# A minibinder for an AbiEii/AbiGii family nucleotidyl transferase

How does a small helical protein settle onto a surface crowded with arginine and lysine? These side chains are long, flexible and positively charged, and water already solvates them well, so a binder has to repay the cost of displacing it. That is the problem at this site on a nucleotidyl transferase of the AbiEii/AbiGii toxin family, from Actinomycetes.

The target sequence: MSMVNGSTHYASANAFRRALEDRLKSEAKARGRALGELRREFLFQRFLALIFFAPDGKWVLKGGASLLMRLAEARFSKDLDLLHLGELSAGEAIAELRDLTAPREGDHLTFVIEDGVSYSRTNPVVEIRVNAYIGAKYDSFPIDLARELHLLAAPERVRPKPVVDVPGLAELPEVVLYPLTDQVADKVCAMYELHGDLQNPSSRYRDLVDLALIISTCEFDAVPVSRALHSESSRRRMQLPAEMVSPGPQWSAGYSATARKTKIAKTLHTIDAALEHVGICLNPLLNGSRERGRWRPGPGWSD

The starting binder, 78 residues forming two helices joined by a loop: GRRRRRREIDEILVMIYFSFINFLESFAEFIEELEDFIEGDGVPDDDDIEDLIDSYETVVDSYQELIQLFIKLYELIR

Folding the sequences together gives this model.
């Protein structure tokens, strides 16, 4: 199987591009979504297919794109966040990624990772840029590449639903996702982390939107979430509140503006409603009154 | 030959069409992002500012691609 991003149904890259654009345009109209967002999501799926086609790799998708692969209602993400579980230098990880994603014979859609110096020396995350081509250049997107993170829960495998079906393209493989419970802890900690010499509140409004969605739609066990919350807050040298509260006065306006741009329920567009909603799930974990059990949307916690 | 040169010209014209559409769409996206930034009720964060800058850079990149395709066309026709 040498061809991943090409189709013998189309004689040329231009024929493929026309077919793709027609389908993306129709899907954008049908879903009321921005064409550029669907284009980017399609490109992410086909780029990730090159990485995850081979089984037993050490790559994990994290961040907003991983949540979007789990949940169709998740907000759009402009970039990819990739984690390599192995003990590779930045250069070795980039070289492996470049080898995995190199253009293949017969592909109409190809990707090239730009050469360049990382500006993330003080951050364990390396930033790289990918150019996508269908004949001419089609789009460009950033990747944040992490190497020094350890998973607390087992990674999860999800087969993404194609953004659009283009005849003859290889089926999308399972993508290995950053554990949902680790992701919950990251978002809670990001919400409450203080910044700068003045200890300013976070402005990560989108993390509360994501938490509200996760808690409305996903199941998970208490123990992995509690373990992740403890581990991540310790790593960041911070204390979490005993209950979900507003991180600061700007959040009422900032959260509502952010939530209106997303697909979460309109009843969750105020900060008070969102905090109450996520608090039903998270407050027992934060204050320690729940040590075990499983969360299910609707029924809530059960033993 | 002449058949090959004509095919190359036709392919570049199609690429120009797609790239021009891409440029128009990126410009519309930038205008939408700019309007959202100006009319926002909340306090923008660093990500909001980066999103605005990224949308502008996409416009510049797509315009530059369009220019390169016209240069290719000109050299074929000359």
């Amino acid at each position: 199987m040498s061809m991943v991003n090409g189709s013998t149904h189309y004689a040329s890259a231009n024929a493929f591009r026309r077919a793709l654009e027609d389908r993306l345009k129709s899907e954008a109209k049908a879903r009321g979504r921005a064409l550029g967002e669907l284009r980017r999501e399609f490109l992410f799926q086909r780029f990730l297919a090159l990485i995850f086609f081979a089984p037993d790799g050490k790559w994990v998708l994290k961040g907003g794109a991983s949540l979007l692969m789990r949940l169709a209602e998740a907000r759009f993400s402009k970039d990819l966040d990739l984690l390599h579980l192995g003990e590779l230098s930045a250069g070795e990880a980039i070289a492996e990624l470049r080898d995995l994603t190199a253009p293949r014979e017969g592909d109409h859609l190809t990707f090239v990772i730009e050469d360049g110096v990382s500006y993330s020396r003080t951050n364990p995350v390396v930033e790289i840029r990918v150019n996508a081509y269908i004949g001419a250049k089609y789009d460009s997107f950033p990747i944040d590449l992490a190497r020094e993170l350890h998973l607390l829960a087992a990674p999860e495998r999800v087969r993404p639903k194609p953004v659009v079906d283009v005849p003859g393209l290889a089926e999308l493989p399972e993508v290995v996702l950053y554990p949902l419970t680790d992701q919950v802890a990251d978002k809670v900690c990001a919400m409450y982390e203080l910044h700068g010499d003045l200890q300013n509140p976070s402005s990560r409004y989108r993390d509360l939107v994501d938490l509200a969605l996760i808690i409305s739609t996903c199941e998970f066990d208490a123990v992995p979430v509690s373990r992740a919350l403890h581990s991540e807050s310790s790593r960041r040298r911070m204390q979490l509140p005993a209950e979900m509260v507003s991180p600061g006065p700007q959040w009422s306006a900032g959260y509502s503006a952010t939530a209106r741009k997303t697909k979460i329920a309109k009843t969750l567009h105020t900060i008070d409603a969102a905090l109450e909603h996520v608090g039903i799930c998270l407050n027992p974990l934060l204050n320690g009154s729940r040590e075990r059990g499983r969360w299910r949307p609707g029924p809530g916690w059960s033993d | 030959g002449r058949r090959r040169r004509r095919r190359e010209i036709d392919e570049i014209l199609v690429m120009i069409y797609f790239s021009f559409i891409n440029f128009l769409e990126s410009f519309a996206e930038f205008i939408e992002e700019l309007e959202d930034f100006i009319e926002g009720d909340g306090v923008p964060d660093d990500d909001d500012i980066e999103d605005l800058i990224d949308s502008y850079e996409t416009v510049v990149d797509s315009y530059q691609e369009l220019i390169q395709l016209f240069i290719k066309l000109y050299e074929l026709i000359r």

All structures and binding effects here come from computation, and none has been measured. Each trial mutates the best design so far, called the template, and is compared with it.

## The first helix and the connecting loop

Does F18V weaken or strengthen the binder's grip on the target? It is predicted to weaken it greatly. In the first helix, the binder's F18 lies against the target's R17 and R18. With valine, the binder cannot be placed on the target with any confidence. An aromatic ring offers a broad face to arginine side chains, and valine is probably too small to replace it. The template keeps F18.

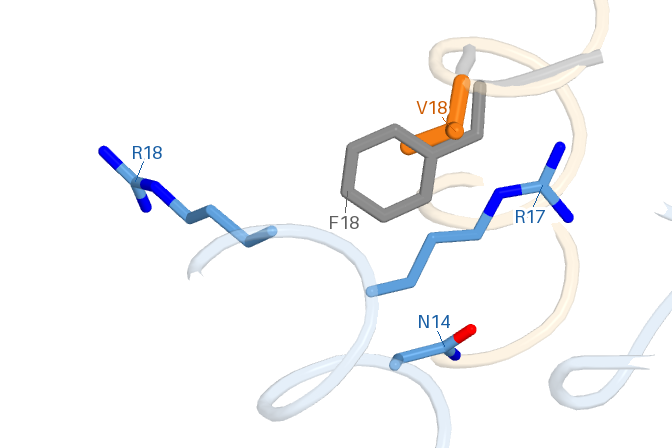
F18V, laid onto the template's pose near the target's N14, R17 and R18, with the old side chain gray, the new one orange and target residues blue. Throughout, dashed lines are the polar contacts of just the one model drawn; the text counts only contacts that most of the models share.

If the D45S variant were built, would it be expected to beat the template? Most likely, yes; its predicted binding is stronger. In the binder's loop, D45 only grazes the target's S203 and R206, whereas serine nestles against S203 and Y205. The aspartate forms no salt bridge, so a small neutral side chain may fit more closely at little cost. D45S joins the template.

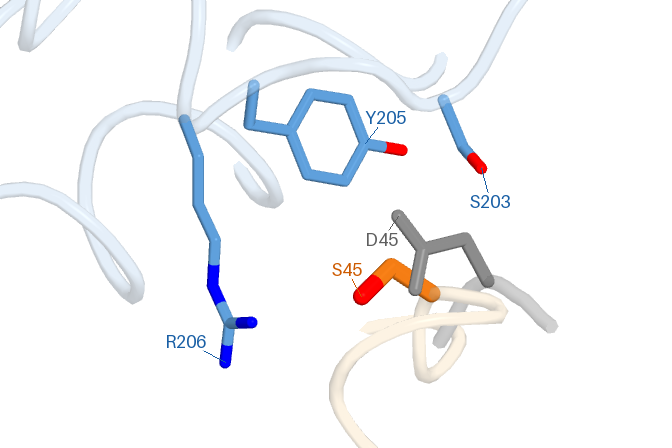
D45S beside the target's S203, Y205 and R206.

Does M15E lose or gain affinity? It is predicted to lose affinity. The binder's M15, in the first helix, rests on the target's N14, G135 and A136, and glutamate keeps only the contact with A136. This small uncharged patch plausibly suits a flexible hydrophobic chain better than a carboxylate with no partner. Methionine stays.

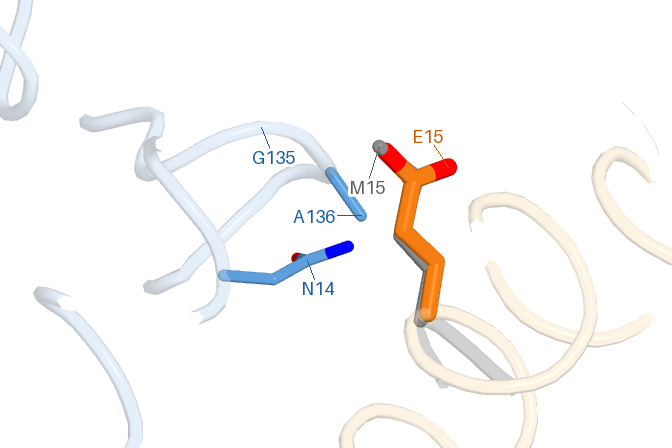
M15E with the target's N14, G135 and A136.

If only variants that improve predicted binding are worth making, does E25D with E57Y qualify? It does; computed binding goes up. In the first helix, the binder's E25 forms a salt bridge with the target's R39 but sits close to the target's negatively charged E21. The shorter aspartate keeps the bridge without that close approach. Position 57, in the second helix, has no lasting contact as either residue.

Elsewhere, the binder's N22 gains a hydrogen bond to the target's R39, and its D54 a salt bridge to the target's R129. Relief of repulsion is a reasonable explanation, but this trial cannot divide the credit. Both mutations enter the template.

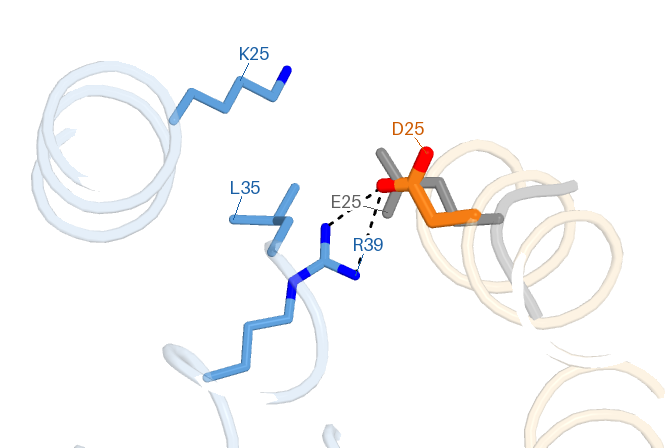
E25D among the target's K25, L35 and R39.

## Around the loop and into the second helix

Do D47Y and D61Y together tighten or loosen the grip? They are predicted to loosen it severely. Both positions are in the second helix: D47 leans on the target's R206, while D61 packs and forms a salt bridge with the target's K137 and hydrogen bonds to S140. The double variant has no reliable bound arrangement. Lost charge or added bulk could be responsible, at either position, and both aspartates are retained.

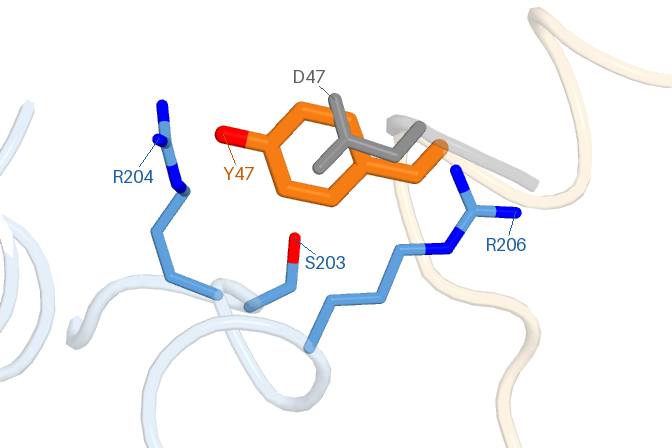
D47Y, laid onto the template's pose near the target's S203, R204 and R206.

Would a binder carrying D48S beat the template? Probably not; it is expected to fall far short. Near the start of the second helix, D48 makes a salt bridge with the target's R206. Serine holds no steady contact, and the bridge from the binder's D54 to the target's R129 also disappears. The same substitution is predicted to help at position 45, but here it removes a paired charge, which likely explains the difference. D48 stays.

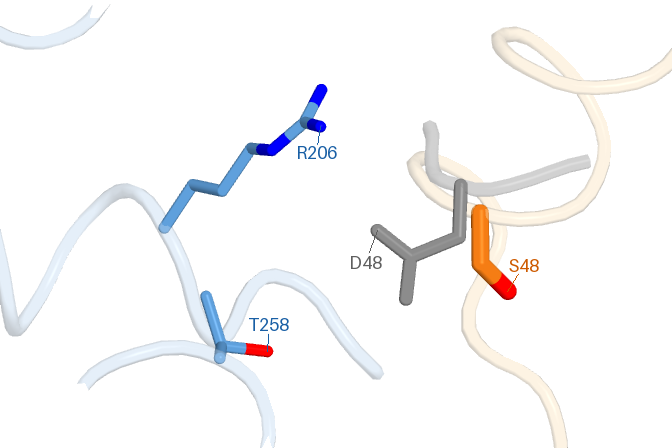
D48S near the target's R206 and T258.

Is affinity gained or lost with D41Y and D46S? Much of it is lost, in the prediction. The binder's loop residue D41 gives up its salt bridge with the target's R260, and the tyrosine lies on A253 instead. Position 46, in the second helix, keeps its hydrogen bond to the target's S203, which uses the binder's backbone.

The binder's F18 gains contact with the target's N14, but its V43 loses a backbone hydrogen bond to Y205 and its D48 loses the bridge to R206. The loop region seems to be unsettled, though neither mutation can be blamed alone. Both are dropped.

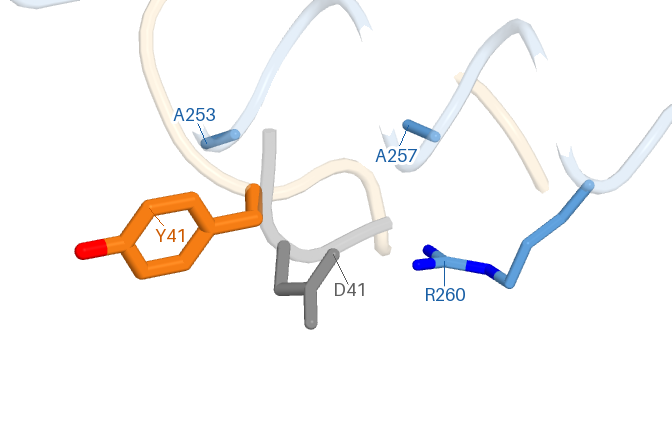
D41Y with the target's A253, A257 and R260.

On a budget that covers only improvements, does D47E make the cut? It doesn't; modelled binding is flat. The binder's D47 packs against the target's R206. Glutamate keeps that contact and adds a salt bridge to the same arginine, but also approaches the target's acidic D207. Attraction and repulsion may cancel, so the template is unchanged.

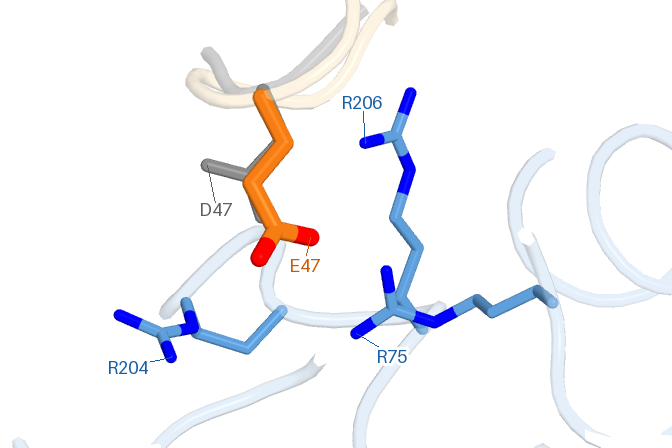
D47E near the target's R75, R204 and R206.

What does D36E do to the grip? It leaves the predicted grip essentially unchanged. Late in the first helix, the binder's D36 has no consistent partner, and the longer glutamate just brushes the target's K261. So marginal a contact probably contributes little, and the mutation is not kept.

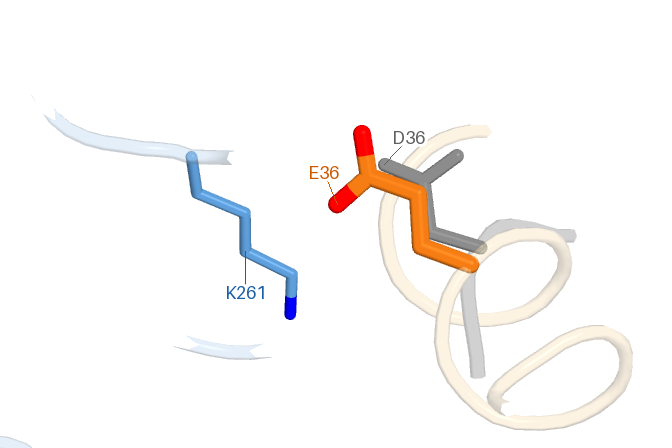
D36E and the target's K261.

Supposing D48W were made, would it outdo the template? Probably not; it is predicted to bind less well. Tryptophan gives up the salt bridge from the binder's D48 to the target's R206 and finds no stable contact of its own.

Nearby contacts shift. The binder's D47 gains a salt bridge and a hydrogen bond with R206, and its D36 pairs with the target's K261. However, the binder's V43 and D51 lose backbone hydrogen bonds to the target's Y205 and K78, and its S45 leaves S203. The new pairings may explain why the loss is milder than with serine, but D48 remains in the template.

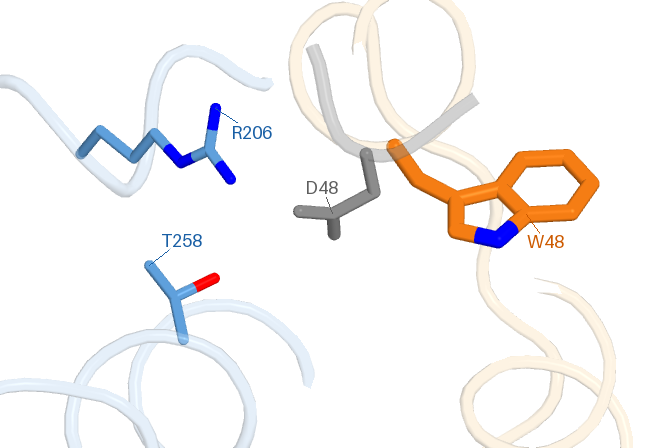
D48W near the target's R206 and T258.

Does the variant with D48N and D51G gain or lose affinity? It is computed to lose a great deal. In the template, both of these second-helix aspartates form salt bridges with the target's R206, and D51 also packs on the target's K78 and holds it through a backbone hydrogen bond. Afterwards, N48 merely skims the target's K261 and G51 scarcely reaches K78. Hydrogen bonds from the binder's N22 to R39 and from its V43 to Y205 vanish too.

Asparagine has aspartate's shape without its charge, so the result fits a need for acid at position 48. Glycine may also destabilize the helix, however, and the effects cannot be separated. Neither mutation is carried forward.

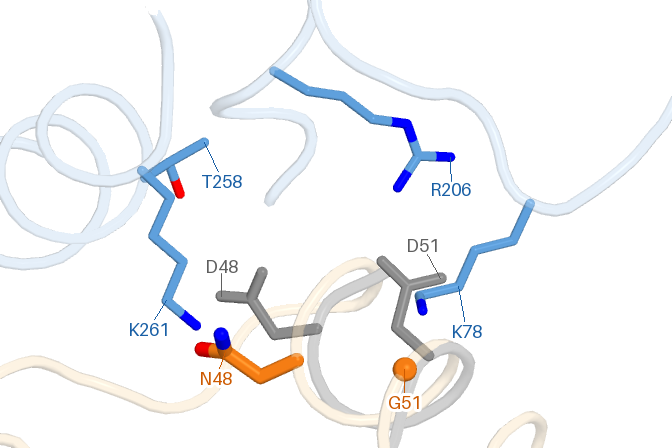
D48N and D51G with the target's K78, R206, T258 and K261.

Does G40M earn a place among variants expected to improve binding? No; predicted binding stays level. This position in the binder's loop makes no sustained contact as glycine or methionine. The added hydrophobic chain apparently has nothing to settle against, and glycine stays.

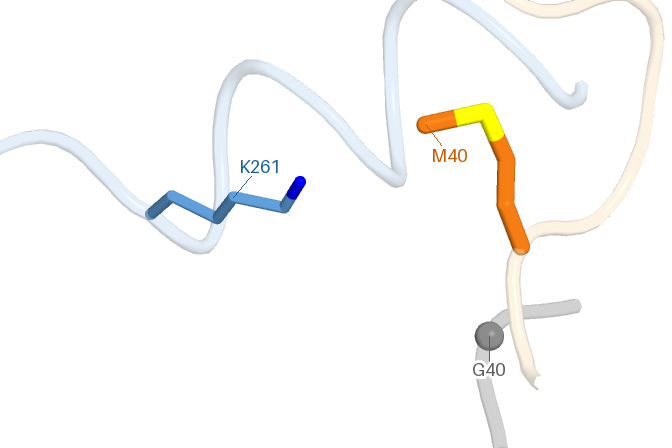
G40M near the target's K261.

## Along the two helices

Do M15I and E29F strengthen or weaken the hold on the target? The predicted hold is far weaker. In the template's first helix, M15 covers the target's G135 and A136, and E29 hydrogen bonds to the backbone of the target's G36. No trustworthy complex emerges for the variant. Branched isoleucine may fit the patch poorly, and phenylalanine's side chain cannot make that hydrogen bond, but either mutation could account for the result. Both are set aside.

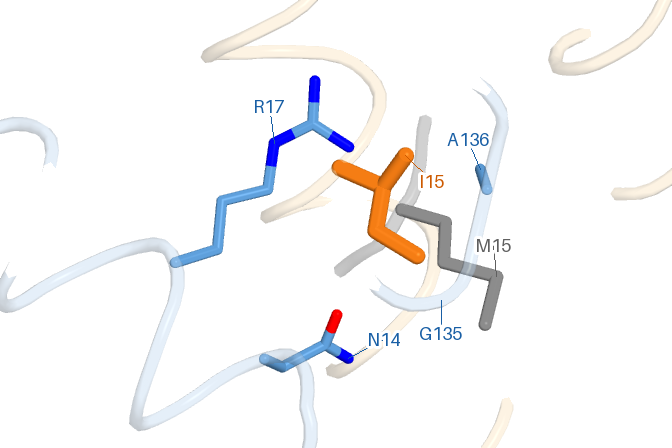
M15I with the target's N14, R17, G135 and A136.

Would D61E, once built, surpass the template in predicted binding? Probably not; it is expected to fall short. In the second helix, D61 packs and pairs with the target's K137 and hydrogen bonds to S140. Glutamate keeps the S140 bond but leaves K137 for a salt bridge with R129, coming close to the target's E114. The extra methylene seems to carry the charge into less favorable surroundings, so aspartate stays.

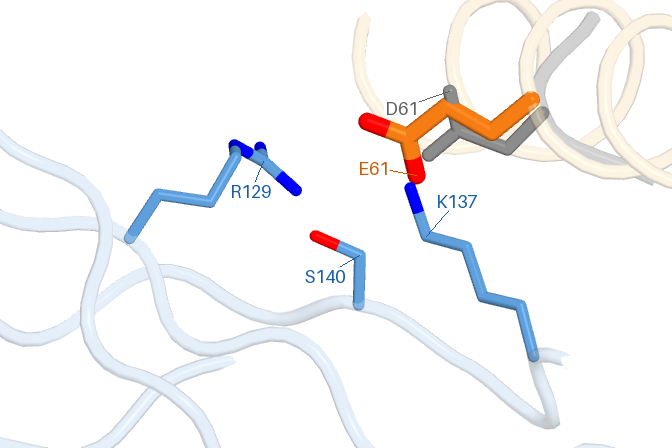
D61E among the target's R129, K137 and S140.

Does D54E cost affinity or add to it? It is predicted to add to it. In the second helix, D54 forms salt bridges with the target's R40 and R129 and packs on K78. Glutamate preserves all of this and also reaches the target's P142. The binder's T58 gains a hydrogen bond to R40, although its D51 loses the backbone hydrogen bond to K78. Here the longer chain appears to add packing without sacrificing its charged partners. D54E joins the template.

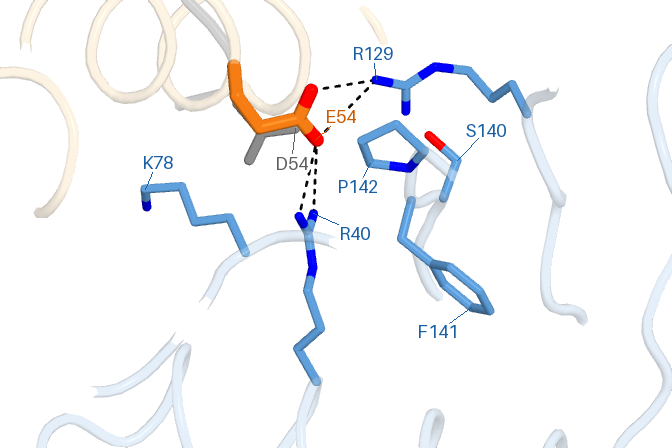
D54E with the target's R40, K78, R129, S140, F141 and P142.

If a variant has to improve modelled binding to be ordered, does R2E qualify? It doesn't; computed binding is much the same. At the binder's N-terminal end, neither residue makes steady contact with the target. Even a charge reversal seems to matter little this far from the interface, and R2 is retained.

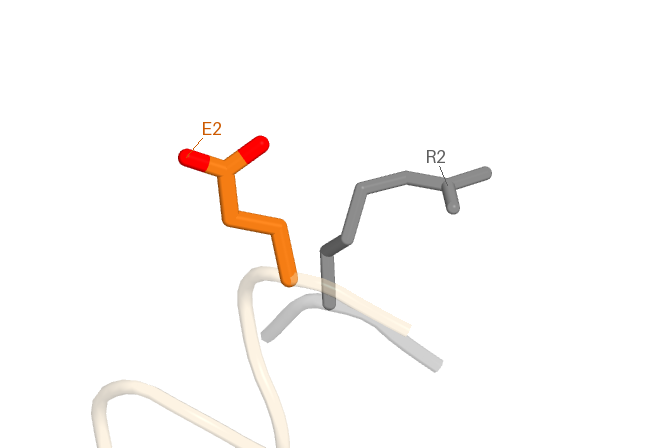
R2E, with no target residue close enough to be drawn.

Is the grip firmer or looser with Y57G? Neither, according to the prediction. In the current template, Y57 of the second helix rests on the target's R129. Glycine loses that contact, while the binder's E54 gains packing against the target's R40. The ring thus looks dispensable. This hints that E25D drove the earlier paired gain, though removing E57 could also have helped. The template keeps Y57.

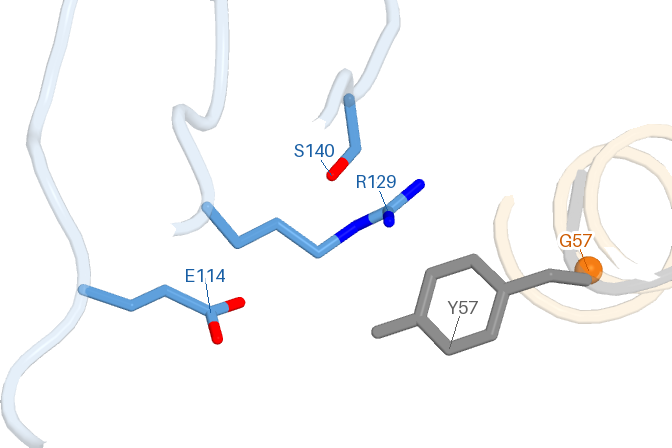
Y57G near the target's E114, R129 and S140.

## The whole interface

The best design overall carries E25D, D45S, D54E and E57Y. It is predicted to bind far better than the starting design, with a confidently modelled interface.

Its sequence: GRRRRRREIDEILVMIYFSFINFLDSFAEFIEELEDFIEGDGVPSDDDIEDLIESYYTVVDSYQELIQLFIKLYELIR

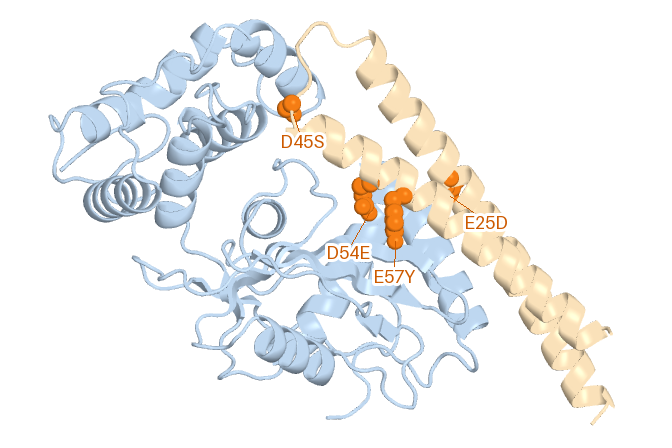
The final complex, with the target pale blue, the binder pale orange and the side chains that differ from the start as orange spheres.

What does this target want from a binder? The predictions favor acidic side chains placed precisely against its basic ones. The binder's D48 and D51 pair with the target's R206, D25 with R39, E54 with R40 and R129, D61 with K137, D41 with R260, and E33 with K78. Of these charges, D48 is the most directly tested. Length matters as well: glutamate is favored at binder position 54, and aspartate at 61 and probably 25, where the longer chain approaches an acid on the target.

At the uncharged binder positions, the predictions favor a large aromatic side chain at 18 against the target's R17 and R18, methionine at 15 over G135 and A136, and a small neutral serine at 45 beside S203 and Y205.

The predictions argue against shrinking F18, charging position 15, neutralizing D48, or extending a carboxylate toward the target's E21, E114 or D207. The mutations tried at binder positions 2, 36 and 40, which hardly meet the target, bring no predicted benefit.